# Side-chain swaps in a nanobody against a bacterial short-chain dehydrogenase/reductase

The target sequence, from a bacterial short-chain dehydrogenase/reductase and possibly only one domain of it: MSINVTGKVIVITGASSGLGDATARHLAAQGARVVLGAWRLERIEAVAEAIRADGGEALALKTDVTRADQVKALVRLAVDSFGRVDVMINNAGLMPHSPLVRPTRQEL

The starting nanobody: EVQLVESGGGLVQAGGSLRLSCVASGIDYDLYVMAWYRQPPGNERDWVATISSKVKYYADSVKGRFTVSRDNAKNTLYLQMNSLEPEDTATYYCWDPQNAIWGQGTLVTVSS

The predicted pose of the binder on its target:
Amino acid sequence: MSINVTGKVIVITGASSGLGDATARHLAAQGARVVLGAWRLERIEAVAEAIRADGGEALALKTDVTRADQVKALVRLAVDSFGRVDVMINNAGLMPHSPLVRPTRQEL
Amino acid sequence: EVQLVESGGGLVQAGGSLRLSCVASGIDYDLYVMAWYRQPPGNERDWVATISSKVKYYADSVKGRFTVSRDNAKNTLYLQMNSLEPEDTATYYCWDPQNAIWGQGTLVTVSS
Repeated sequence: MSINVTGKVIVITGASSGLGDATARHLAAQGARVVLGAWRLERIEAVAEAIRADGGEALALKTDVTRADQVKALVRLAVDSFGRVDVMINNAGLMPHSPLVRPTRQEL
Repeated sequence: EVQLVESGGGLVQAGGSLRLSCVASGIDYDLYVMAWYRQPPGNERDWVATISSKVKYYADSVKGRFTVSRDNAKNTLYLQMNSLEPEDTATYYCWDPQNAIWGQGTLVTVSS
């Protein structure tokens, strides 16, 4: 049995890549609300629209993951709009990351 | 190059209405994600509403009373505030999260 993500809020960087796109759609299909950050806005907005067309919830924000202020803005968007962040997946492709990051209150 | 200028604040009686505007320069008409915040006197800045191209979200305290909207032809974000309460007294700011830019704020005072 997979981990239940229903009702969880998941922030995904690098969401315009094939892996990030597939991850976002899969998690949303499992009931997660997803917030997508990547440089190419049109691509992550298309992913968000596809998720919403299937009845899910998604937001997209153009994000340069090398800029801490923009990553903080992405997390702030998720906390404000969806009330929480449970999981952060860093899938930007610029640097290898662990897929799980939890924001601290001080960073917000 | 992005600038945000709020207007429309003022003094209003409890139960009344106001419409705030935020004019954005340097942003395309199909604005991406924008938000309204407010800072009550002596308090932290609180989130009020978020608008994306397709969806809107509201803080519980304003849901049903406030409506965020935009007019892409005028490059303007709006906050319609109805059924105002004294607790809504605050300086209201618009926020562009992509550019990390705040407006200067517009003061709303709701008297009892």

Residues are numbered sequentially along each chain, not by an antibody scheme. Every structure and binding outcome here is a computer prediction, and none has been measured.

The site spans helices and strands of the target. The helices supply a charged stretch from Leu41 to Arg52 and a second surface from Asp69 to Phe82, which includes Arg76, Leu77, Asp80 and Ser81. The strands supply Glu57, Leu59, Ala60, Leu61 and Lys62. The starting binder meets this surface with all three CDR loops and two framework residues: its Tyr37 hydrogen-bonds to the target's Asp80, and its Trp47 rests on Asp80 and Ser81.

Each variant is built on the best design so far and compared with it.

## Q98D

Only variants predicted to improve binding go forward. Does Q98D qualify?

Result: It doesn't; predicted binding drops sharply. Gln98, in CDR3, lies against the target's Lys62. Aspartate might seem a natural partner for lysine, but the variant has no reliable modelled placement, so no contacts are available to explain the loss.

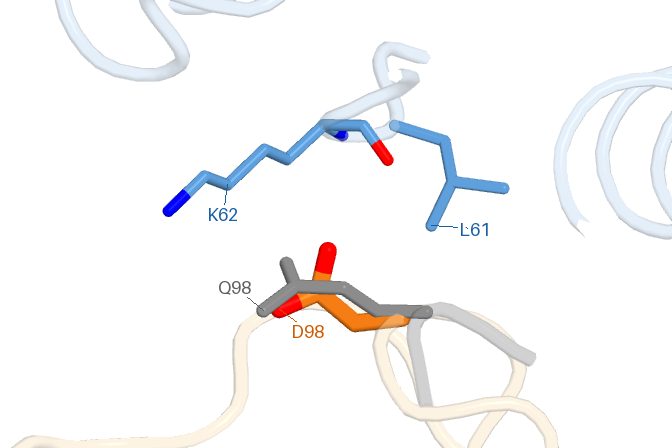
Q98D near the target's Leu61 and Lys62, with the old side chain gray, the new one orange and target residues blue. The close-ups each come from a single predicted structure, whose polar contacts are dashed; only those that persist from model to model count as bonds in the text.

## Y57N/P97I

What is the call on Y57N/P97I: keep, cut or indifferent?

Result: Cut; predicted binding is far worse. In CDR2, Tyr57 covers the target's Leu59, Ser81 and Phe82, while Pro97 in CDR3 touches the target's Leu61. The variant gives up both an aromatic ring and a backbone restraint, and its position on the target becomes uncertain. Either swap could be responsible.

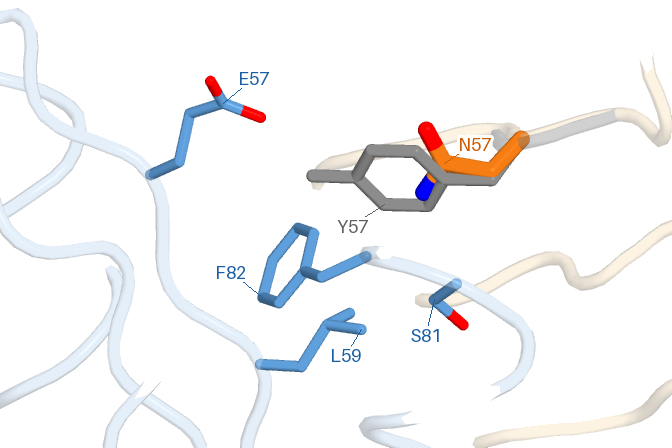
Y57N, laid onto the earlier design's pose, with the target's Glu57, Leu59, Ser81 and Phe82.

## Y32Q/Q98A

Is Y32Q/Q98A expected to bind worse than the best design so far?

Result: No, they are comparable in the model. Glutamine at CDR1 position 32 leans on the target's Leu41 as tyrosine did. Ala98 only grazes the target's Leu61, Lys62 and Gln70, suggesting that glutamine's contact with Lys62 is dispensable. The starting design stays.

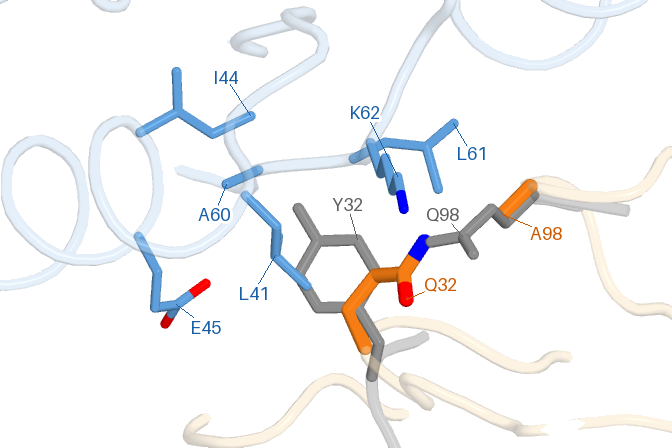
Y32Q/Q98A with the target's Leu41, Glu45, Leu61 and Lys62.

## V33R/Y57I

Does V33R/Y57I help, hurt or leave binding alone?

Result: It hurts predicted binding badly. Val33, in CDR1, sits against the target's Leu77, where a long, charged arginine may fit poorly. Isoleucine at binder position 57 is hydrophobic but lacks tyrosine's broad face. No dependable complex emerges, and the two effects cannot be separated.

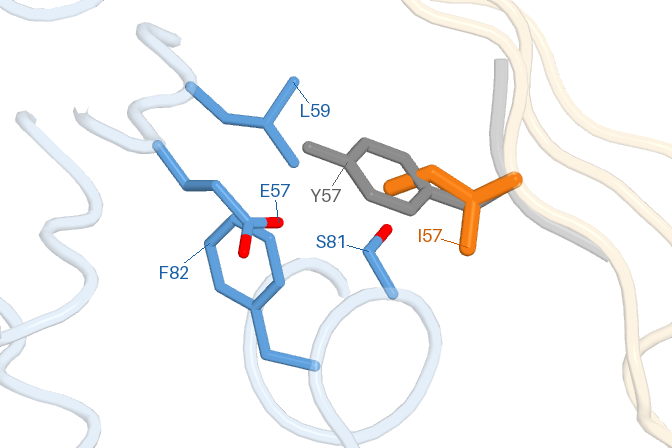
Y57I, laid onto the earlier design's pose, beside the target's Leu59, Ser81 and Phe82.

## T50S

What does T50S do to the binder's affinity?

Result: It lowers predicted affinity greatly. Thr50, in CDR2, hydrogen-bonds to the target's Ser81. Serine retains the hydroxyl, yet the variant finds no convincing placement. Threonine's methyl group may orient that hydroxyl or fill space nearby, though the contacts cannot confirm this.

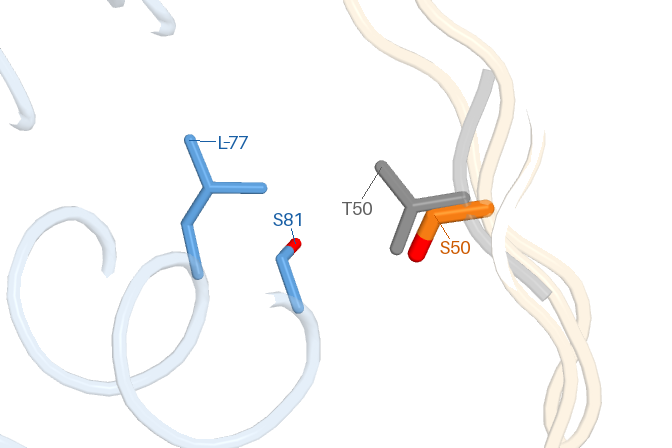
T50S with the target's Leu77 and Ser81.

## Y32F/S53I

A variant needs a predicted gain to advance. Does Y32F/S53I qualify?

Result: It doesn't; modelled binding falls steeply, with no trustworthy pose. Phenylalanine preserves the ring that meets the target's Leu41. Isoleucine, however, cannot replace the hydrogen bond from Ser53, in CDR2, to the target's Glu45. That makes S53I the likelier culprit, although it is not tested alone.

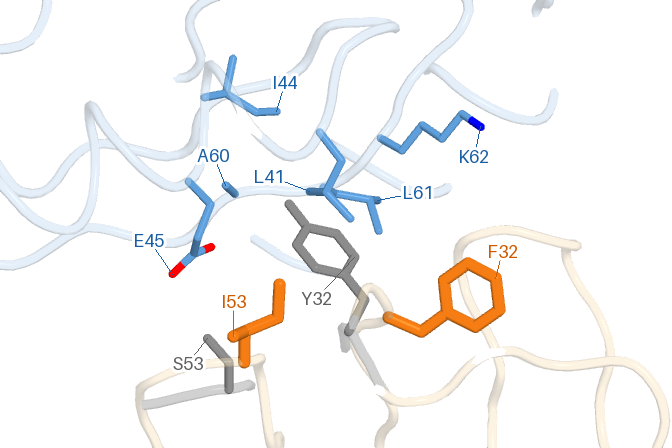
Y32F/S53I with the target's Leu41, Ile44 and Glu45.

## S52Q

Keep, cut or indifferent: where does S52Q land?

Result: Keep; predicted binding improves greatly. Ser52, in CDR2, only brushes the target's Leu59. The longer glutamine lies against the target's Leu59 and Ala60 and hydrogen-bonds to Arg52 and the Ala60 backbone. Its reach plausibly lets the amide anchor the loop to the strand.

Other contacts adjust. The binder's Ser53 switches from the target's Glu45 to Glu49, Val55 meets the target's Arg52, and Gln98 bonds to the target's Lys62 backbone. The binder's Val33 and Trp95 lose contact with Leu77 and Arg76, respectively. This variant becomes the best design so far.

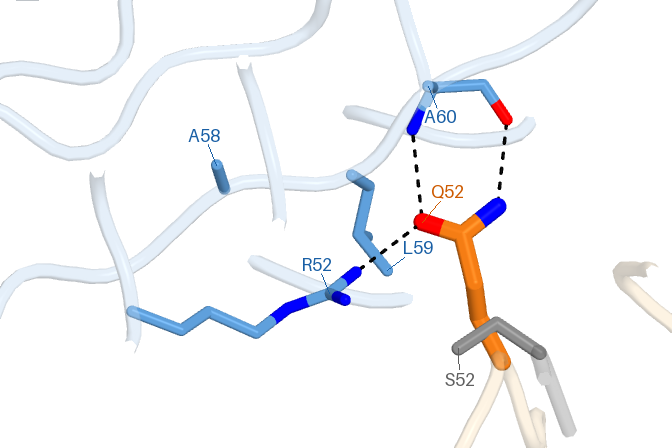
S52Q with the target's Arg52, Leu59 and Ala60.

## Y32L/Q98A

Does Y32L/Q98A bind worse than the best design so far?

Result: No, predicted binding is about equal. Leu32 hardly reaches the target's Leu41, whereas tyrosine covered Leu41 and Glu45. Ala98 gives up the hydrogen bond to the target's Lys62 backbone. Perhaps in compensation, the binder's Leu31 settles on the target's Leu41 and Glu42, and Val33 returns to Leu77. Neither swap is retained.

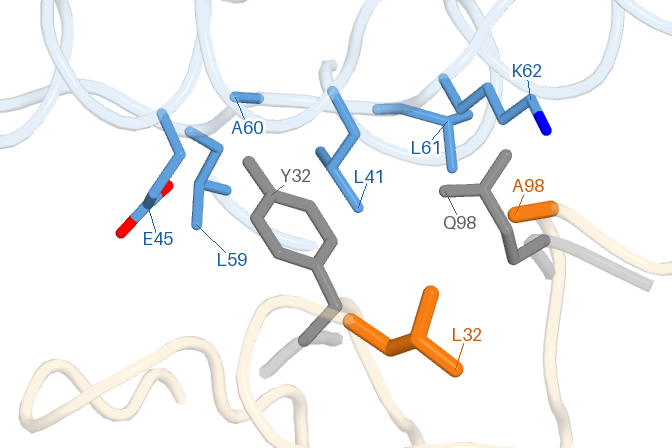
Y32L/Q98A with the target's Leu41, Glu45, Leu61 and Lys62.

## S53G/Y57T

How does S53G/Y57T rate: helpful, harmful or neutral?

Result: Very harmful to predicted binding. Gly53 loses serine's hydrogen bond to the target's Glu49. Thr57 still touches the target's Ser81 and Phe82 and bonds to the Ser81 backbone, but loses tyrosine's contact with Leu59 and its bond to Glu57. Added packing from the binder's Val33 and Thr50 apparently cannot offset these combined losses.

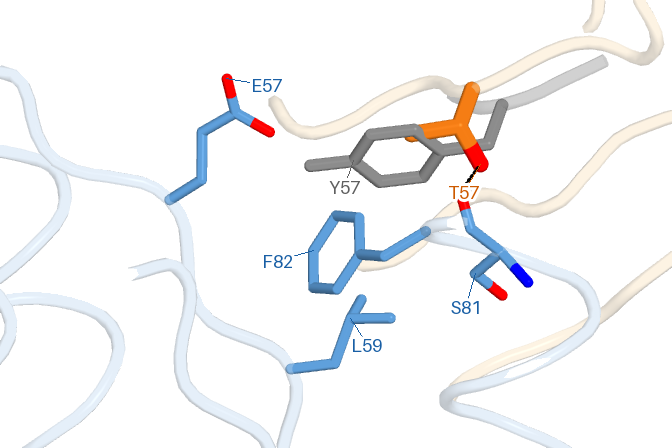
Y57T with the target's Glu57, Leu59, Ser81 and Phe82.

## V55A/A100L

What effect does V55A/A100L have on affinity?

Result: It raises predicted affinity. Ala55, in CDR2, maintains valine's contact with the target's Arg52. In CDR3, Leu100 reaches the target's Asp69, where alanine had no consistent partner. The binder's Tyr37 also gains packing and a hydrogen bond with the target's Arg76, and Val33 regains Leu77, while Tyr57 loses its bond to the target's Glu57. The broader footprint may explain the gain, but neither swap can claim it alone. Both are carried forward.

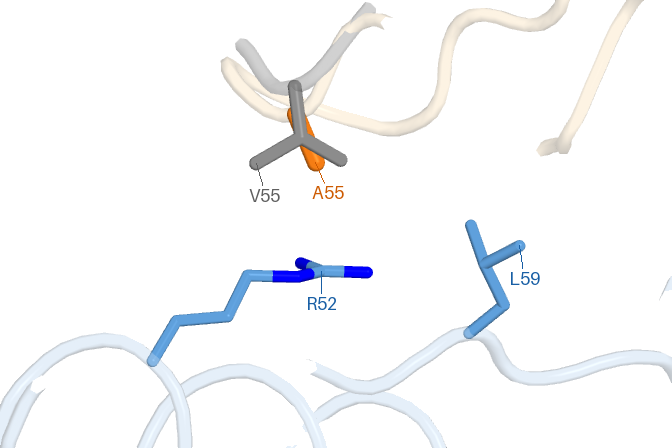
V55A with the target's Arg52 and Leu59.

## Y57D

Only a predicted improvement earns a place. Does Y57D qualify?

Result: It doesn't; computed binding is far weaker, and no credible pose remains. This swap isolates binder position 57. Aspartate removes the ring from the target's Leu59, Ser81 and Phe82 and brings negative charge near the target's Glu57. Both changes are plausibly costly.

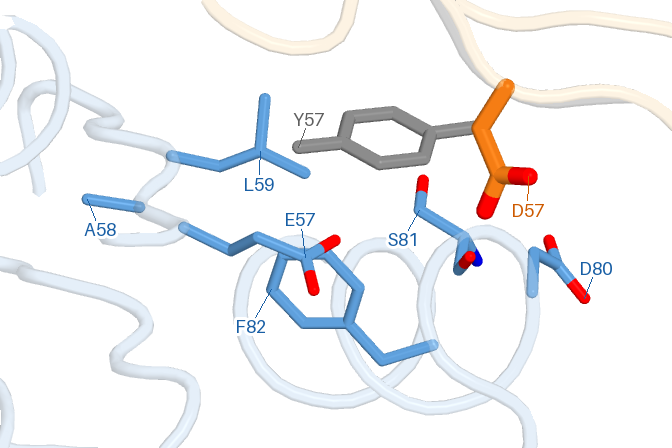
Y57D, laid onto the earlier design's pose, with the target's Glu57, Leu59, Ser81 and Phe82.

## V33A/Q98A

What is the verdict on V33A/Q98A: keep, cut or indifferent?

Result: Keep; predicted binding improves. Ala33 only skims the target's Ala60 and Leu77, where valine rested on Leu77. Ala98 retains contact with the target's Leu61 but lets go of Lys62. The binder's Tyr57 recovers its bond to the target's Glu57, while Gln52 loses one to the target's Glu45. Smaller side chains may let the surfaces seat better, but the contacts offer no clear explanation. Both swaps join the best design so far.

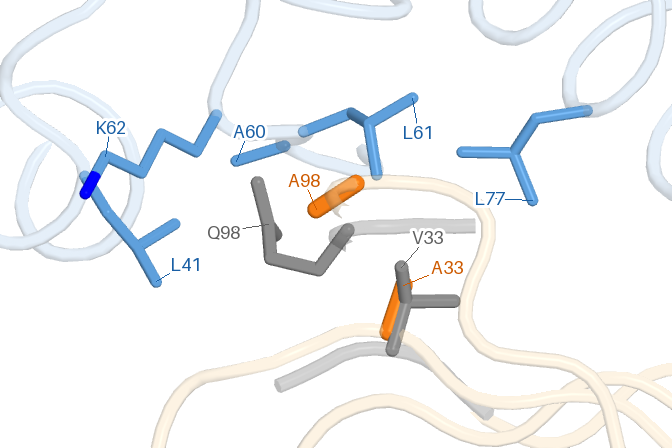
V33A/Q98A with the target's Ala60, Leu61, Lys62 and Leu77.

## S53E

Is S53E a weaker binder than the best design so far?

Result: No, the predictions are comparable. Glu53 trades serine's hydrogen bond to the target's Glu49 for packing against Glu45, bringing like charges together. The binder's Tyr37 also loses its packing against the target's Arg76. The contacts do not explain why this costs so little. Serine stays.

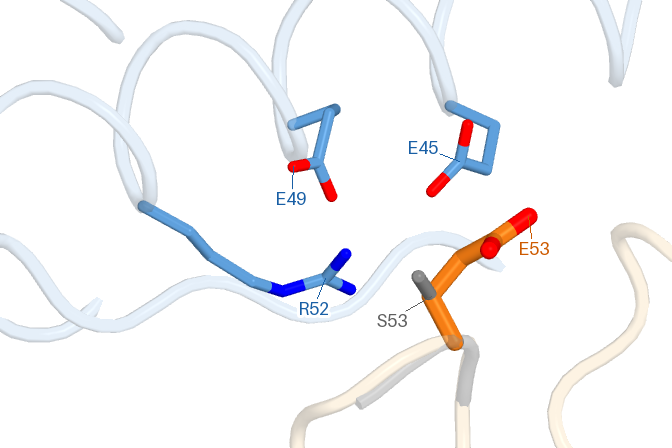
S53E with the target's Glu45, Glu49 and Arg52.

## S53I/Y57T

Does S53I/Y57T help, hurt or make no difference?

Result: It hurts predicted binding severely. The binder shifts, and neither new residue holds a lasting contact. Gone are Ser53's bond to the target's Glu49 and Tyr57's contacts with the target's Glu57, Leu59, Ser81 and Phe82. Losing the ring may be enough, but the pair does not establish that.

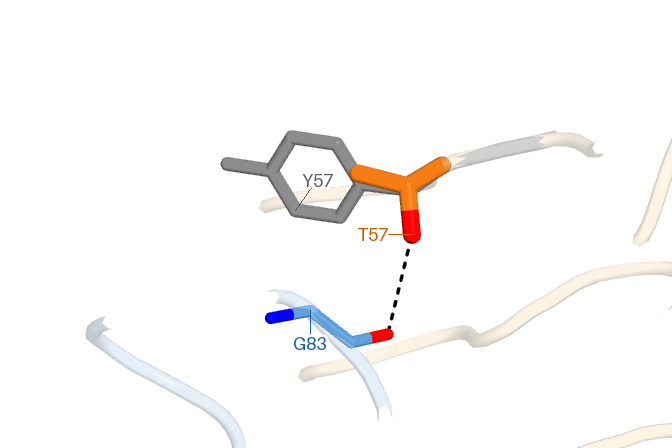
Y57T, with the old binder laid onto the new pose, near the target's Gly83.

## Q52N

What does Q52N do to affinity for the target?

Result: It lowers predicted affinity sharply. Asparagine has the same amide as glutamine on a chain one carbon shorter. Packing and backbone bonding with the target's Ala60 disappear, and the binder moves, leaving Asn52 in faint contact with the target's Val79 and Asp80. Length appears to matter as much as the polar group.

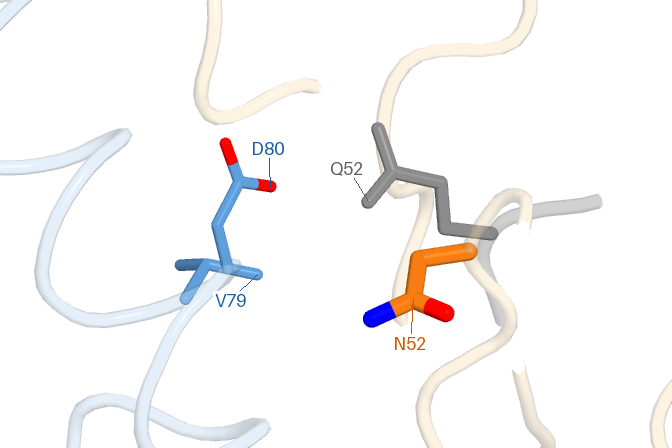
Q52N, with the old binder laid onto the new pose, near the target's Val79 and Asp80.

## Y57F

The bar is better predicted binding. Does Y57F qualify?

Result: It doesn't; predicted binding is flat. Phenylalanine loses the hydrogen bond to the target's Glu57 but still covers Leu59, Ser81 and Phe82. The binder's Ala33 and Gln52 add contacts with the target's Leu77 and Leu59, respectively. This suggests that the ring does most of the work and the hydroxyl is optional. Tyrosine stays.

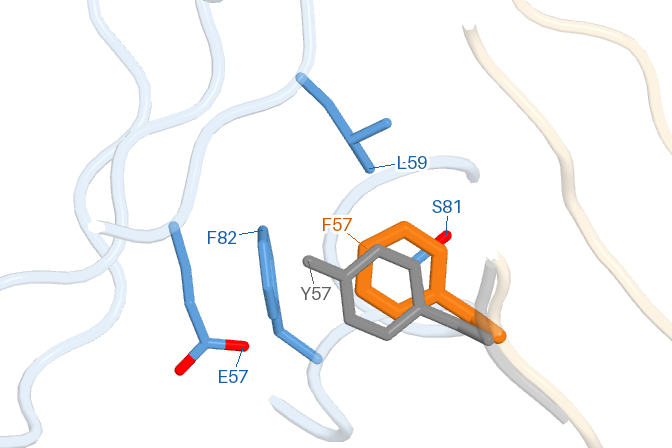
Y57F with the target's Glu57, Leu59, Ser81 and Phe82.

## L31V/L100N

How should L31V/L100N be called: keep, cut or indifferent?

Result: Cut; predicted binding worsens. In CDR1, Leu31 spans the target's Leu41, Glu42 and Glu45, and the shorter valine misses Glu42. Asn100 fails to hold leucine's contact with the target's Asp69. The binder's Trp95 picks up the target's Ala73 and Arg76, but Tyr57 loses its hydrogen bond. Reduced coverage at either swapped position could account for the decline.

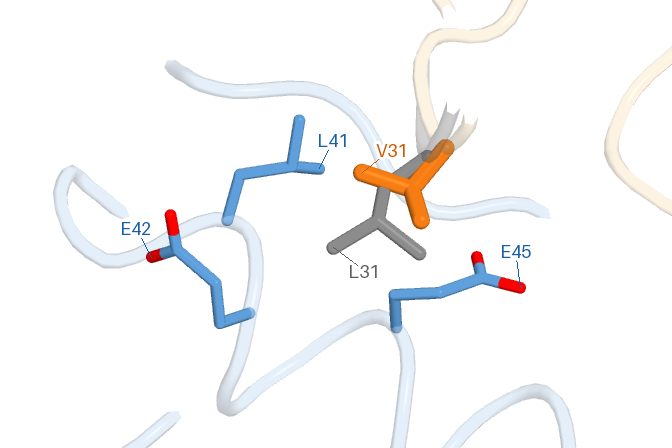
L31V with the target's Leu41, Glu42 and Glu45.

## L31R

Is L31R worse at binding than the best design so far?

Result: No, they are about level in the model. Arginine preserves leucine's contacts with the target's Leu41, Glu42 and Glu45 and forms salt bridges to both glutamates. The binder's Ala33 also gains contact with the target's Leu77. Exposed salt bridges often yield little because the charges must shed water, which may apply here. Leucine stays.

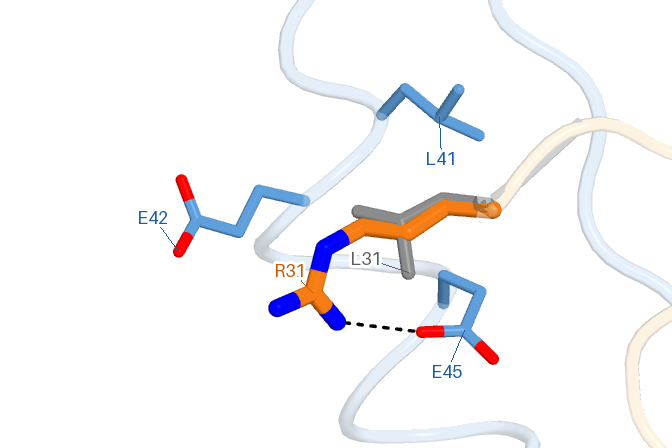
L31R with the target's Leu41, Glu42 and Glu45.

## L31N/Q52W

Is L31N/Q52W helpful, harmful or neutral?

Result: Very harmful to predicted binding. Asn31 gives up leucine's packing and merely brushes the target's Glu45. Trp52 retains a bond to the target's Ala60 backbone and spreads across Ala48, Glu49, Arg52, Leu59 and Ala60. Meanwhile, the binder's Tyr37 loses the target's Arg76, and Thr50 loses its bond to Ser81. The bulky ring may pry those contacts apart, though L31N could share the blame.

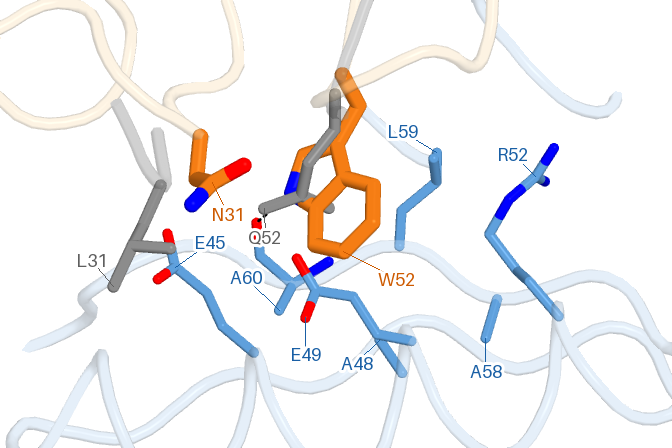
L31N/Q52W with the target's Glu45, Ala48, Glu49, Arg52, Leu59 and Ala60.

## The final design

The best design overall carries V33A/S52Q/V55A/Q98A/A100L. Its modelled interface is confident, and it is predicted to bind far better than the starting nanobody.

Its sequence: EVQLVESGGGLVQAGGSLRLSCVASGIDYDLYAMAWYRQPPGNERDWVATIQSKAKYYADSVKGRFTVSRDNAKNTLYLQMNSLEPEDTATYYCWDPANLIWGQGTLVTVSS

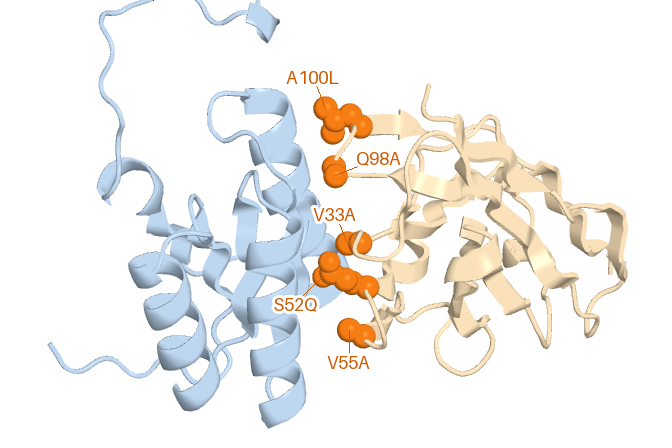
The whole final complex, with the target pale blue, the binder pale orange and side chains that differ from the start as orange spheres.

## What this target wants from a binder

The predictions place the heart of the interface in CDR2. They favor glutamine at position 52 to reach the target's Ala60 backbone, threonine at 50 to meet Ser81, and tyrosine or phenylalanine at 57 to cover Leu59, Ser81 and Phe82. The framework's Tyr37 and Trp47 supply further contacts along the target's Arg76 to Ser81 stretch, though neither is varied.

Around this core, the predictions favor a side chain at binder position 31 long enough to span the target's Leu41, Glu42 and Glu45, with leucine and arginine performing alike. Leucine at 100 and alanines at 33, 55 and 98 are favored too, on evidence from paired swaps. Position 32 shows some tolerance, and 53 accepts serine or glutamate.

The predictions argue against shortening the binder's Gln52, trimming Thr50 to serine, placing aspartate at 98 or removing the ring at 57, since every variant without that ring fares far worse. Tryptophan at 52 is suspect, though tested only in a pair. Here, reach and shape appear to count for more than added charge pairs.